# Exploring a nanobody interface with AM1_1885

The target is the UPF0367 protein AM1_1885 from Cyanobacteriota. The site is one face of a helix, together with neighboring strands and a loop.

Target sequence: MYTIDISLRGTPLGLSVQRKESADAEALYQQVLAAIKSGNPTILEMTCDREPDKKAAVLVNEITAVQLSDKSGGAGAGRAAGFFELGA

Starting nanobody, the first baseline: QLQLVESGGGLVQAGGSLRLSCTASGSTGNMGWFRQGPGKEREFVAYITMDGIDTYYADSVKGRFTISRDNAKNTLYLQMNSLKSEDTAVYYCAAQDADIPSDYHVWGKGTRVTVSS

Predicted starting complex, target first:
Amino acid sequence: MYTIDISLRGTPLGLSVQRKESADAEALYQQVLAAIKSGNPTILEMTCDREPDKKAAVLVNEITAVQLSDKSGGAGAGRAAGFFELGA
Amino acid sequence: QLQLVESGGGLVQAGGSLRLSCTASGSTGNMGWFRQGPGKEREFVAYITMDGIDTYYADSVKGRFTISRDNAKNTLYLQMNSLKSEDTAVYYCAAQDADIPSDYHVWGKGTRVTVSS
Repeated sequence: MYTIDISLRGTPLGLSVQRKESADAEALYQQVLAAIKSGNPTILEMTCDREPDKKAAVLVNEITAVQLSDKSGGAGAGRAAGFFELGA
Repeated sequence: QLQLVESGGGLVQAGGSLRLSCTASGSTGNMGWFRQGPGKEREFVAYITMDGIDTYYADSVKGRFTISRDNAKNTLYLQMNSLKSEDTAVYYCAAQDADIPSDYHVWGKGTRVTVSS
């Protein structure tokens, strides 16, 4: 499992989504970088392989960081993968 | 469903050049190239935004590879110059579907590039 962690401006609340395959995770990472740099789209809808029935949307101009990690590394020990994780 | 077909792979000598193409069956959002070398995981090579303005490259290919796209032809390109033996891999095209925006990419089946010394 690979984790994409999104940090948001002005809040410790973040978004964490997972991908089973490293290539899918890397492609998502590049998609987020491209959106931040270009400002287009203004909204990203994100889904997670672990929670396929859920969606979350973020305002691209409120993203302050994106992190790709191997396994559930972004969740840390004891945290469940999923949406809306508290940042460190 | 969006389909992607890569072409242009082959055998080339080190120092040579090769141009890969990827034709999409419909309109695409952002697109990219990834590759998988022998015994390795699939790795990022290059990425381009839908409008073609912003491009991104892995450090290992910067200055040697150029990604581009022609939206009128639904085609993505990778110009590979100064090829090295470590560039030997199956190269995969990835794309977002423009009609159904998603945080997932569709993948092609790949085209093999072999760089001989």

All structures and binding effects here are computed predictions, untested by experiment. Every change is in the binder, and numbering runs sequentially along each chain.

## I100->T + S102->T + Y104->R

Binder I100 has no steady contact, the S102 backbone hydrogen-bonds to target Q31, and Y104 lies against target R19 and D49, hydrogen-bonding to the latter. Does this variant show enhanced predicted affinity?

Yes, and it becomes the baseline. T100 and T102 behave like their predecessors, while R104 forms a salt bridge with target D49 and a hydrogen bond to T47. These may outweigh repulsion from target R19, though no change is tested alone.

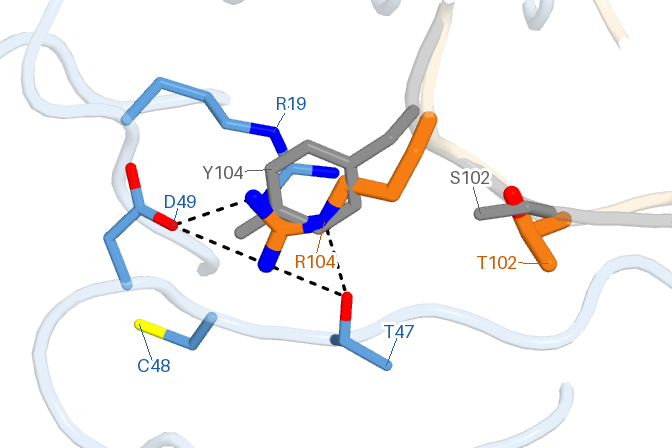
Y104->R and S102->T near target R19, T47 and D49, with old side chains gray, new ones orange and target residues blue. The close-ups each come from a single predicted structure, whose polar contacts are dashed; only those that persist from model to model count as bonds in the text.

## T49->Y

Binder T49 only grazes target A34. Is the tyrosine variant a stronger or weaker binder than the baseline?

Much weaker, by prediction, so T49 stays. Tyrosine merely brushes target A34 and S38. Its bulk may be hard to accommodate, but the contacts leave the loss unexplained.

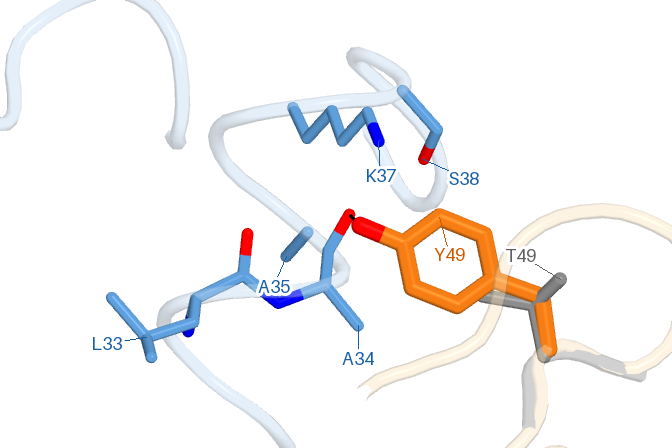
T49->Y beside target A34 and S38.

## Q96->L + D103->I + R104->Y

Binder Q96 skims target Q31. Binder D103 and R104 form salt bridges with target R19 and D49 respectively, and both hydrogen-bond to target T47. Is this combination harmful or helpful to the complex?

Very harmful in the model, and it is dropped. No reliable binding arrangement emerges. Removing both salt bridges is a plausible cause, though the three effects cannot be separated.

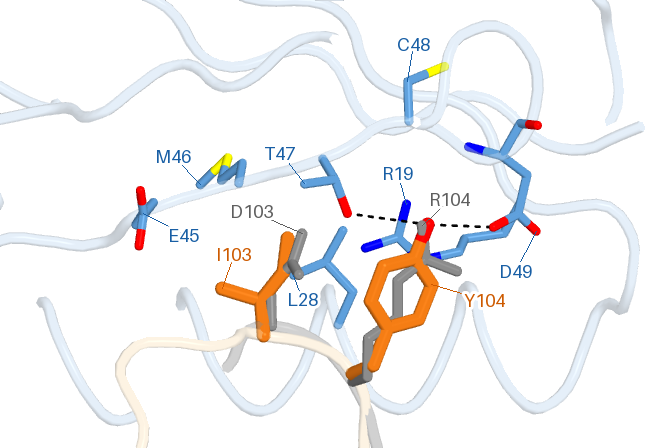
D103->I and R104->Y with target R19, T47 and D49.

## Y47->S

Binder Y47 rests on target Q30 and Q31. Is serine likely to harm binding?

Yes, the predicted harm is large, and Y47 stays. Serine makes no lasting contact, and binder E41 loses its hydrogen bond to target S22. The short side chain probably cannot reach the helix.

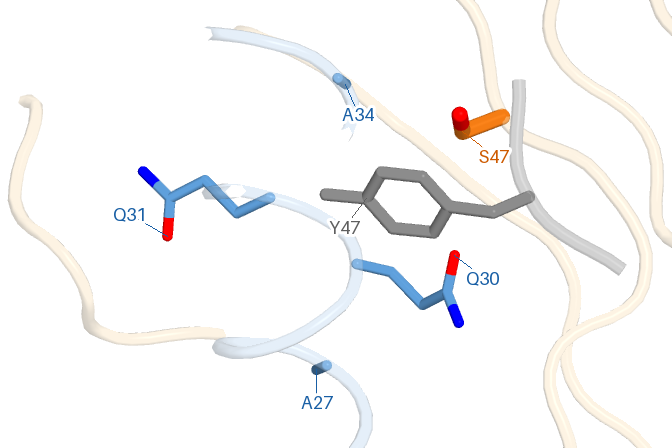
Y47->S facing target Q30, Q31 and A34.

## D54->L

Binder D54 lightly touches target K37 and S38. Is the binder improved by leucine?

It appears not; predicted binding worsens, and D54 remains. Leucine sits more snugly against both residues, but perhaps this cannot replace a negative charge near the lysine.

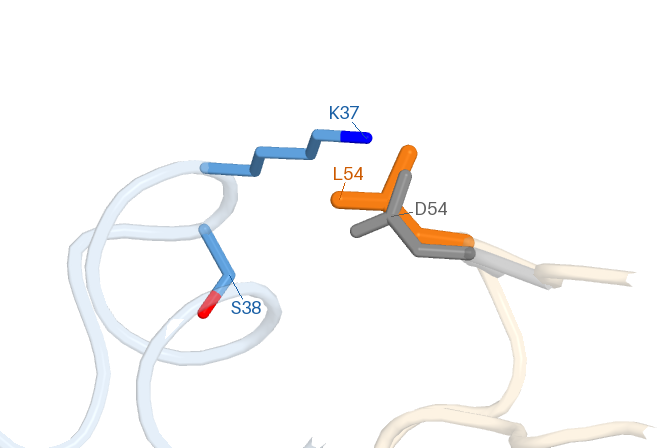
D54->L beside target K37 and S38.

## N30->D + Q96->P + T102->S

Binder N30 grazes target Q31 and A34. That same glutamine brushes binder Q96 and hydrogen-bonds to the T102 backbone. Do these changes strengthen the binder's hold?

No, modeled binding gets weaker, and the baseline stands. The contacts are essentially unchanged and offer no explanation, although proline could strain the binder's backbone.

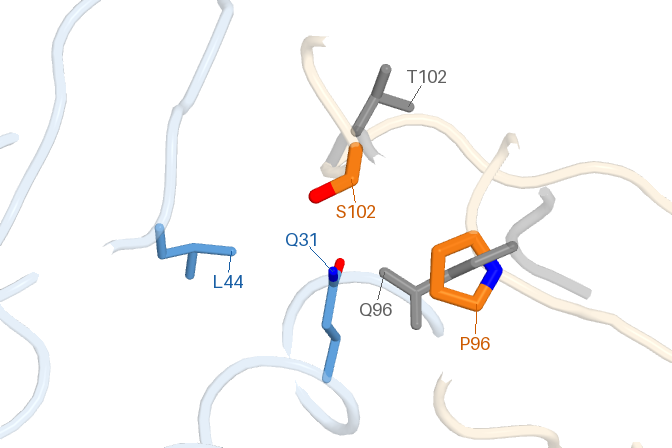
T102->S and Q96->P with target Q31 and L44.

## H105->Y

Binder H105 lies against target A27 and Q31. Does the tyrosine variant show enhanced affinity?

No, predicted affinity is greatly diminished, so H105 stays. Tyrosine keeps both contacts and adds a hydrogen bond to target Q31, while binder E41 loses its bond to target S22. The larger ring may shift how the nanobody sits.

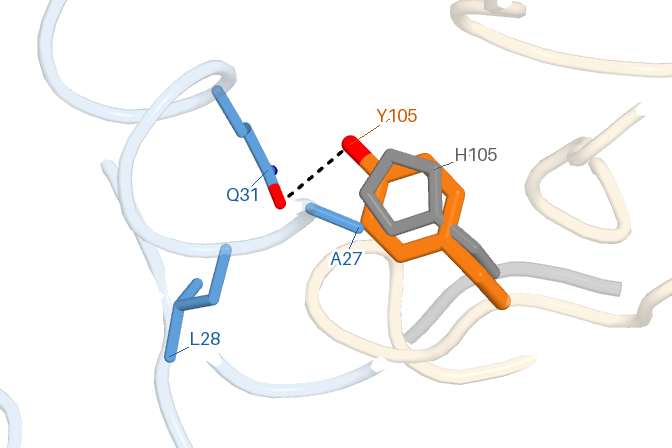
H105->Y against target A27, L28 and Q31.

## Q96->L

Binder Q96 makes only glancing contact with target Q31. Is the variant with leucine alone a stronger or weaker binder?

Stronger, by prediction, and it becomes the baseline. Leucine settles against target Q31, and binder D103 gains contact with target L28. A nonpolar side chain probably fits better along the glutamine's carbon stem. The earlier loss involving this leucine therefore likely came from its companion changes.

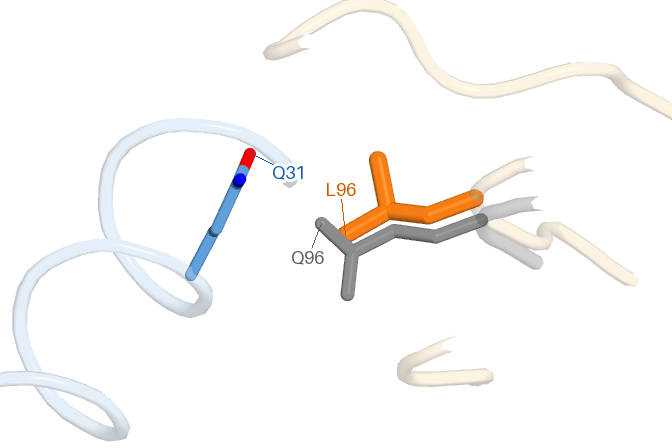
Q96->L beside target Q31.

## D103->E

Binder D103 holds target R19 through a salt bridge and a backbone hydrogen bond. It also nestles against target L28, M46 and T47, hydrogen-bonding to the threonine's backbone and side chain. Is glutamate harmful or helpful?

Harmful in the model, so D103 remains. Glutamate keeps the salt bridge and threonine bonds, but the backbone bond to target R19 disappears, as does that from binder T102 to target Q31. The extra carbon may displace the loop.

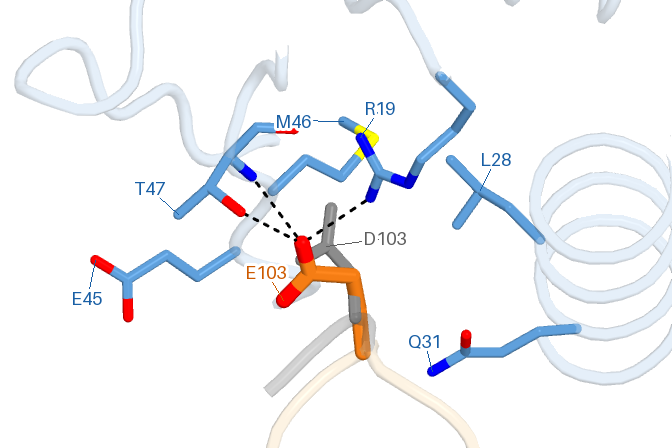
D103->E among target R19, L28, M46 and T47.

## M50->W + T100->I + T102->D

Binder M50 and T100 lack steady contacts, while the T102 backbone bonds to target Q31. Is this combination likely to harm binding?

Yes, it is predicted to, and it is set aside. W50 just reaches target N40, I100 stays free, and D102 skims target Q31 and E45 without the backbone bond. That loss, or repulsion from target E45, may contribute, but neither is isolated.

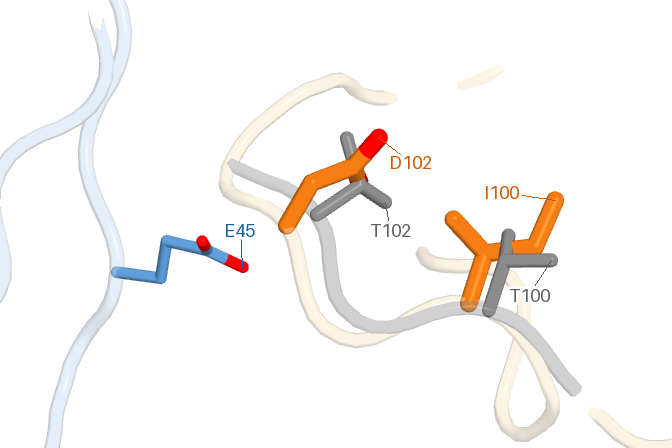
T102->D and T100->I with target E45.

## Y56->L

Binder Y56 leans on target A34 and K37. Is the binder improved by leucine?

It appears so in the model, and this becomes the baseline. Leucine meets target L33 and A34. Binder Y47 gains packing with target A34, binder D54 with target S38, and the binder's T55 backbone bonds to target K37. The smaller hydrophobic side chain probably lets this region settle closer.

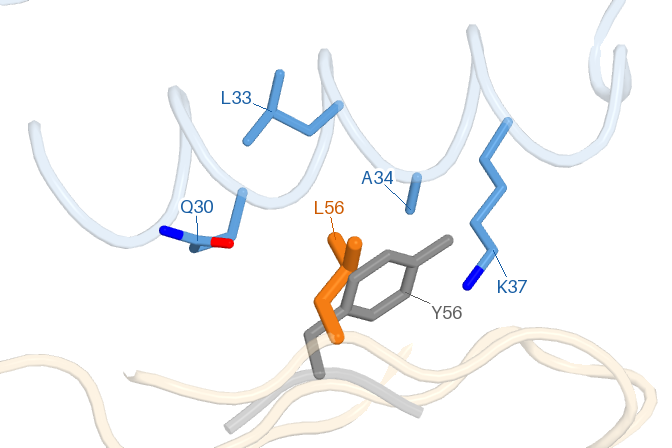
Y56->L near target L33, A34 and K37.

## M50->S + L56->Y + A98->S

Binder L56 covers target L33 and A34, while binder M50 and A98 have no persistent contacts. Do these changes strengthen the hold?

No, predicted binding gets far weaker, and the baseline stands. Neither serine engages the target. Tyrosine returns to target A34 and K37, and binder D54 and T55 lose their packing and backbone bond, respectively. Undoing the leucine probably explains part of this, though the serines may also matter.

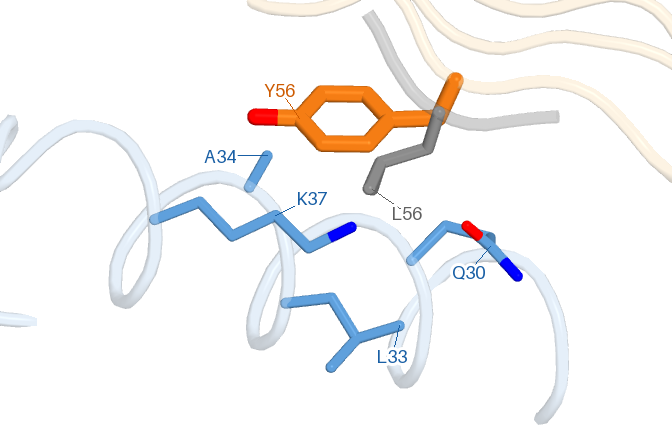
L56->Y near target L33, A34 and K37.

## Y47->F

Binder Y47 now spans target Q30, Q31 and A34. Does the phenylalanine variant show enhanced affinity?

No, computed affinity falls sharply, so Y47 stays. The ring keeps its contacts, and binder N30 and T49 even gain some with the helix, but binder T102 loses its backbone bond to target Q31. The hydroxyl seems important, although the contacts do not show why.

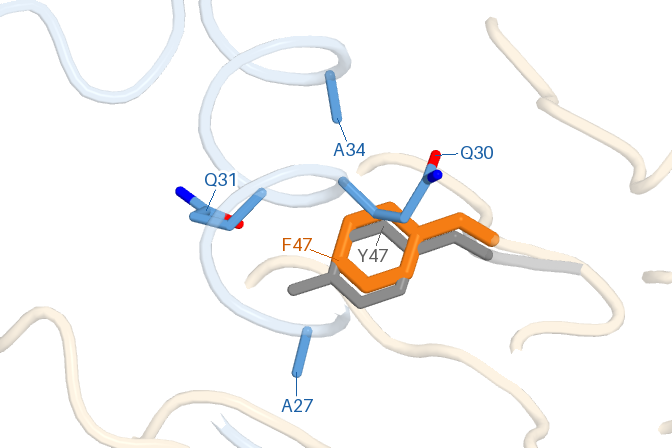
Y47->F facing target Q30, Q31 and A34.

## D54->G

Binder D54 now sits against target K37 and S38. Is the glycine variant a stronger or weaker binder?

Weaker, by prediction, and D54 is kept. Glycine holds neither contact. Since leucine also fares worse despite packing there, the negative charge near target K37 probably matters.

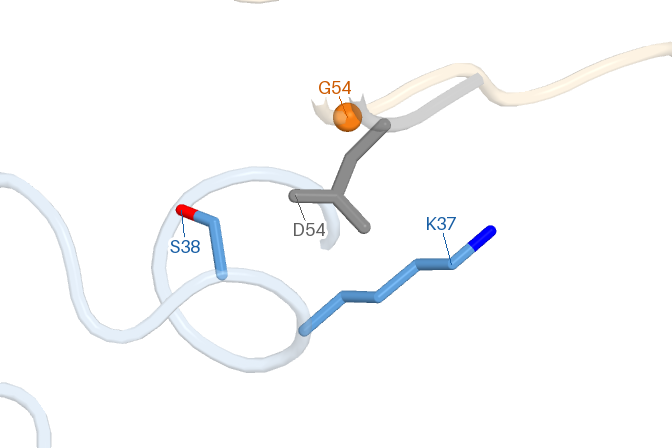
D54->G beside target K37 and S38.

## L56->I + D103->E + R104->N

Binder L56 touches target L33 and A34, while binder D103 and R104 bond with target R19, T47 and D49. Is this combination harmful or helpful?

Very harmful in the model, and it is dropped. Isoleucine keeps leucine's contacts. N104 hydrogen-bonds to target R19 but gives up T47 and D49. As with glutamate alone, binder positions 102 and 103 lose their backbone bonds. These polar losses plausibly add up.

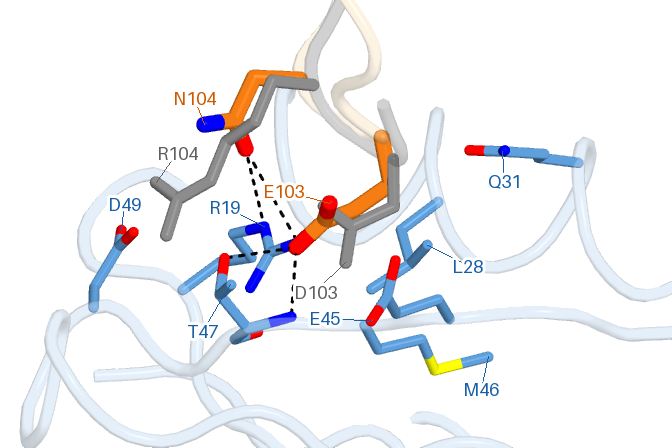
D103->E and R104->N with target R19, T47 and D49.

## T55->V

Binder T55 hydrogen-bonds through its backbone to target K37. Is valine likely to harm binding?

No, it is predicted to be roughly neutral, and the baseline keeps T55. The bond survives, presumably because valine has a similar shape and offers the same backbone.

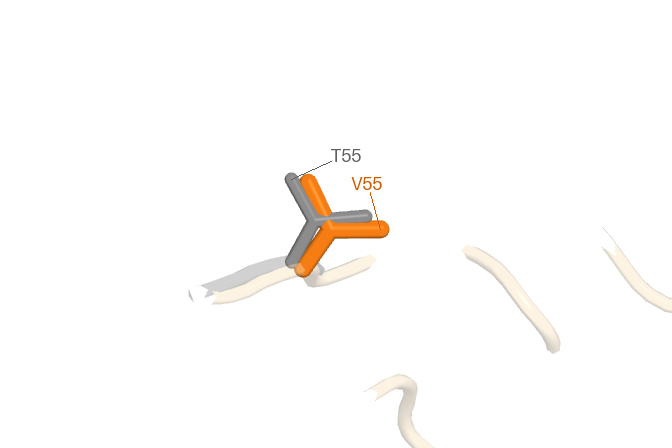
T55->V, with no target residue close enough to be drawn.

## What this target wants from a binder

The best design carries Y56->L + Q96->L + I100->T + S102->T + Y104->R. Its interface is confidently modeled, and its predicted binding is far better than the start's.

Final sequence: QLQLVESGGGLVQAGGSLRLSCTASGSTGNMGWFRQGPGKEREFVAYITMDGIDTLYADSVKGRFTISRDNAKNTLYLQMNSLKSEDTAVYYCAALDADTPTDRHVWGKGTRVTVSS

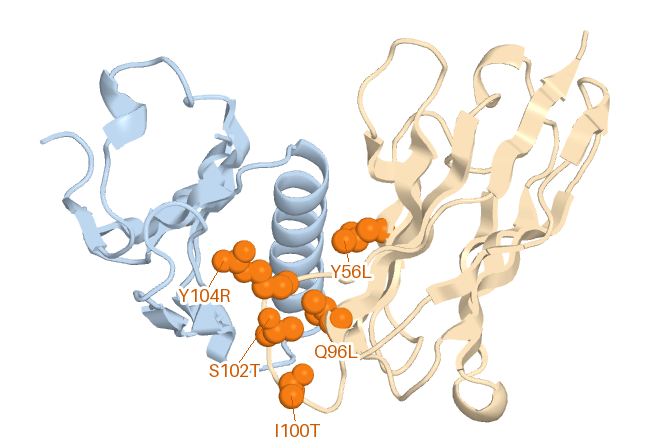
The final complex, with the target pale blue, the binder pale orange and side chains that differ from the start as orange spheres.

Along the target helix, the predictions favor closely fitted side chains: binder Y47, L96 and H105 around target Q31, and binder L56 against target L33 and A34. Near target K37, they favor aspartate at binder position 54, while position 55 bonds through its backbone and accepts threonine or valine. Binder F34, R42, F44 and W107 also contact the helix but are never varied.

At the strands and loop, the predictions favor complementary charges, with binder D103 pairing with target R19. Binder R104 pairs with target D49, though its support comes only from combined changes.

They disfavor tyrosine at binder positions 49 and 105, serine or phenylalanine at 47, a longer acid at 103, and changes that cost binder position 102 its backbone bond to target Q31. Extra contacts alone do not ensure better predicted binding, particularly when existing bonds are lost elsewhere.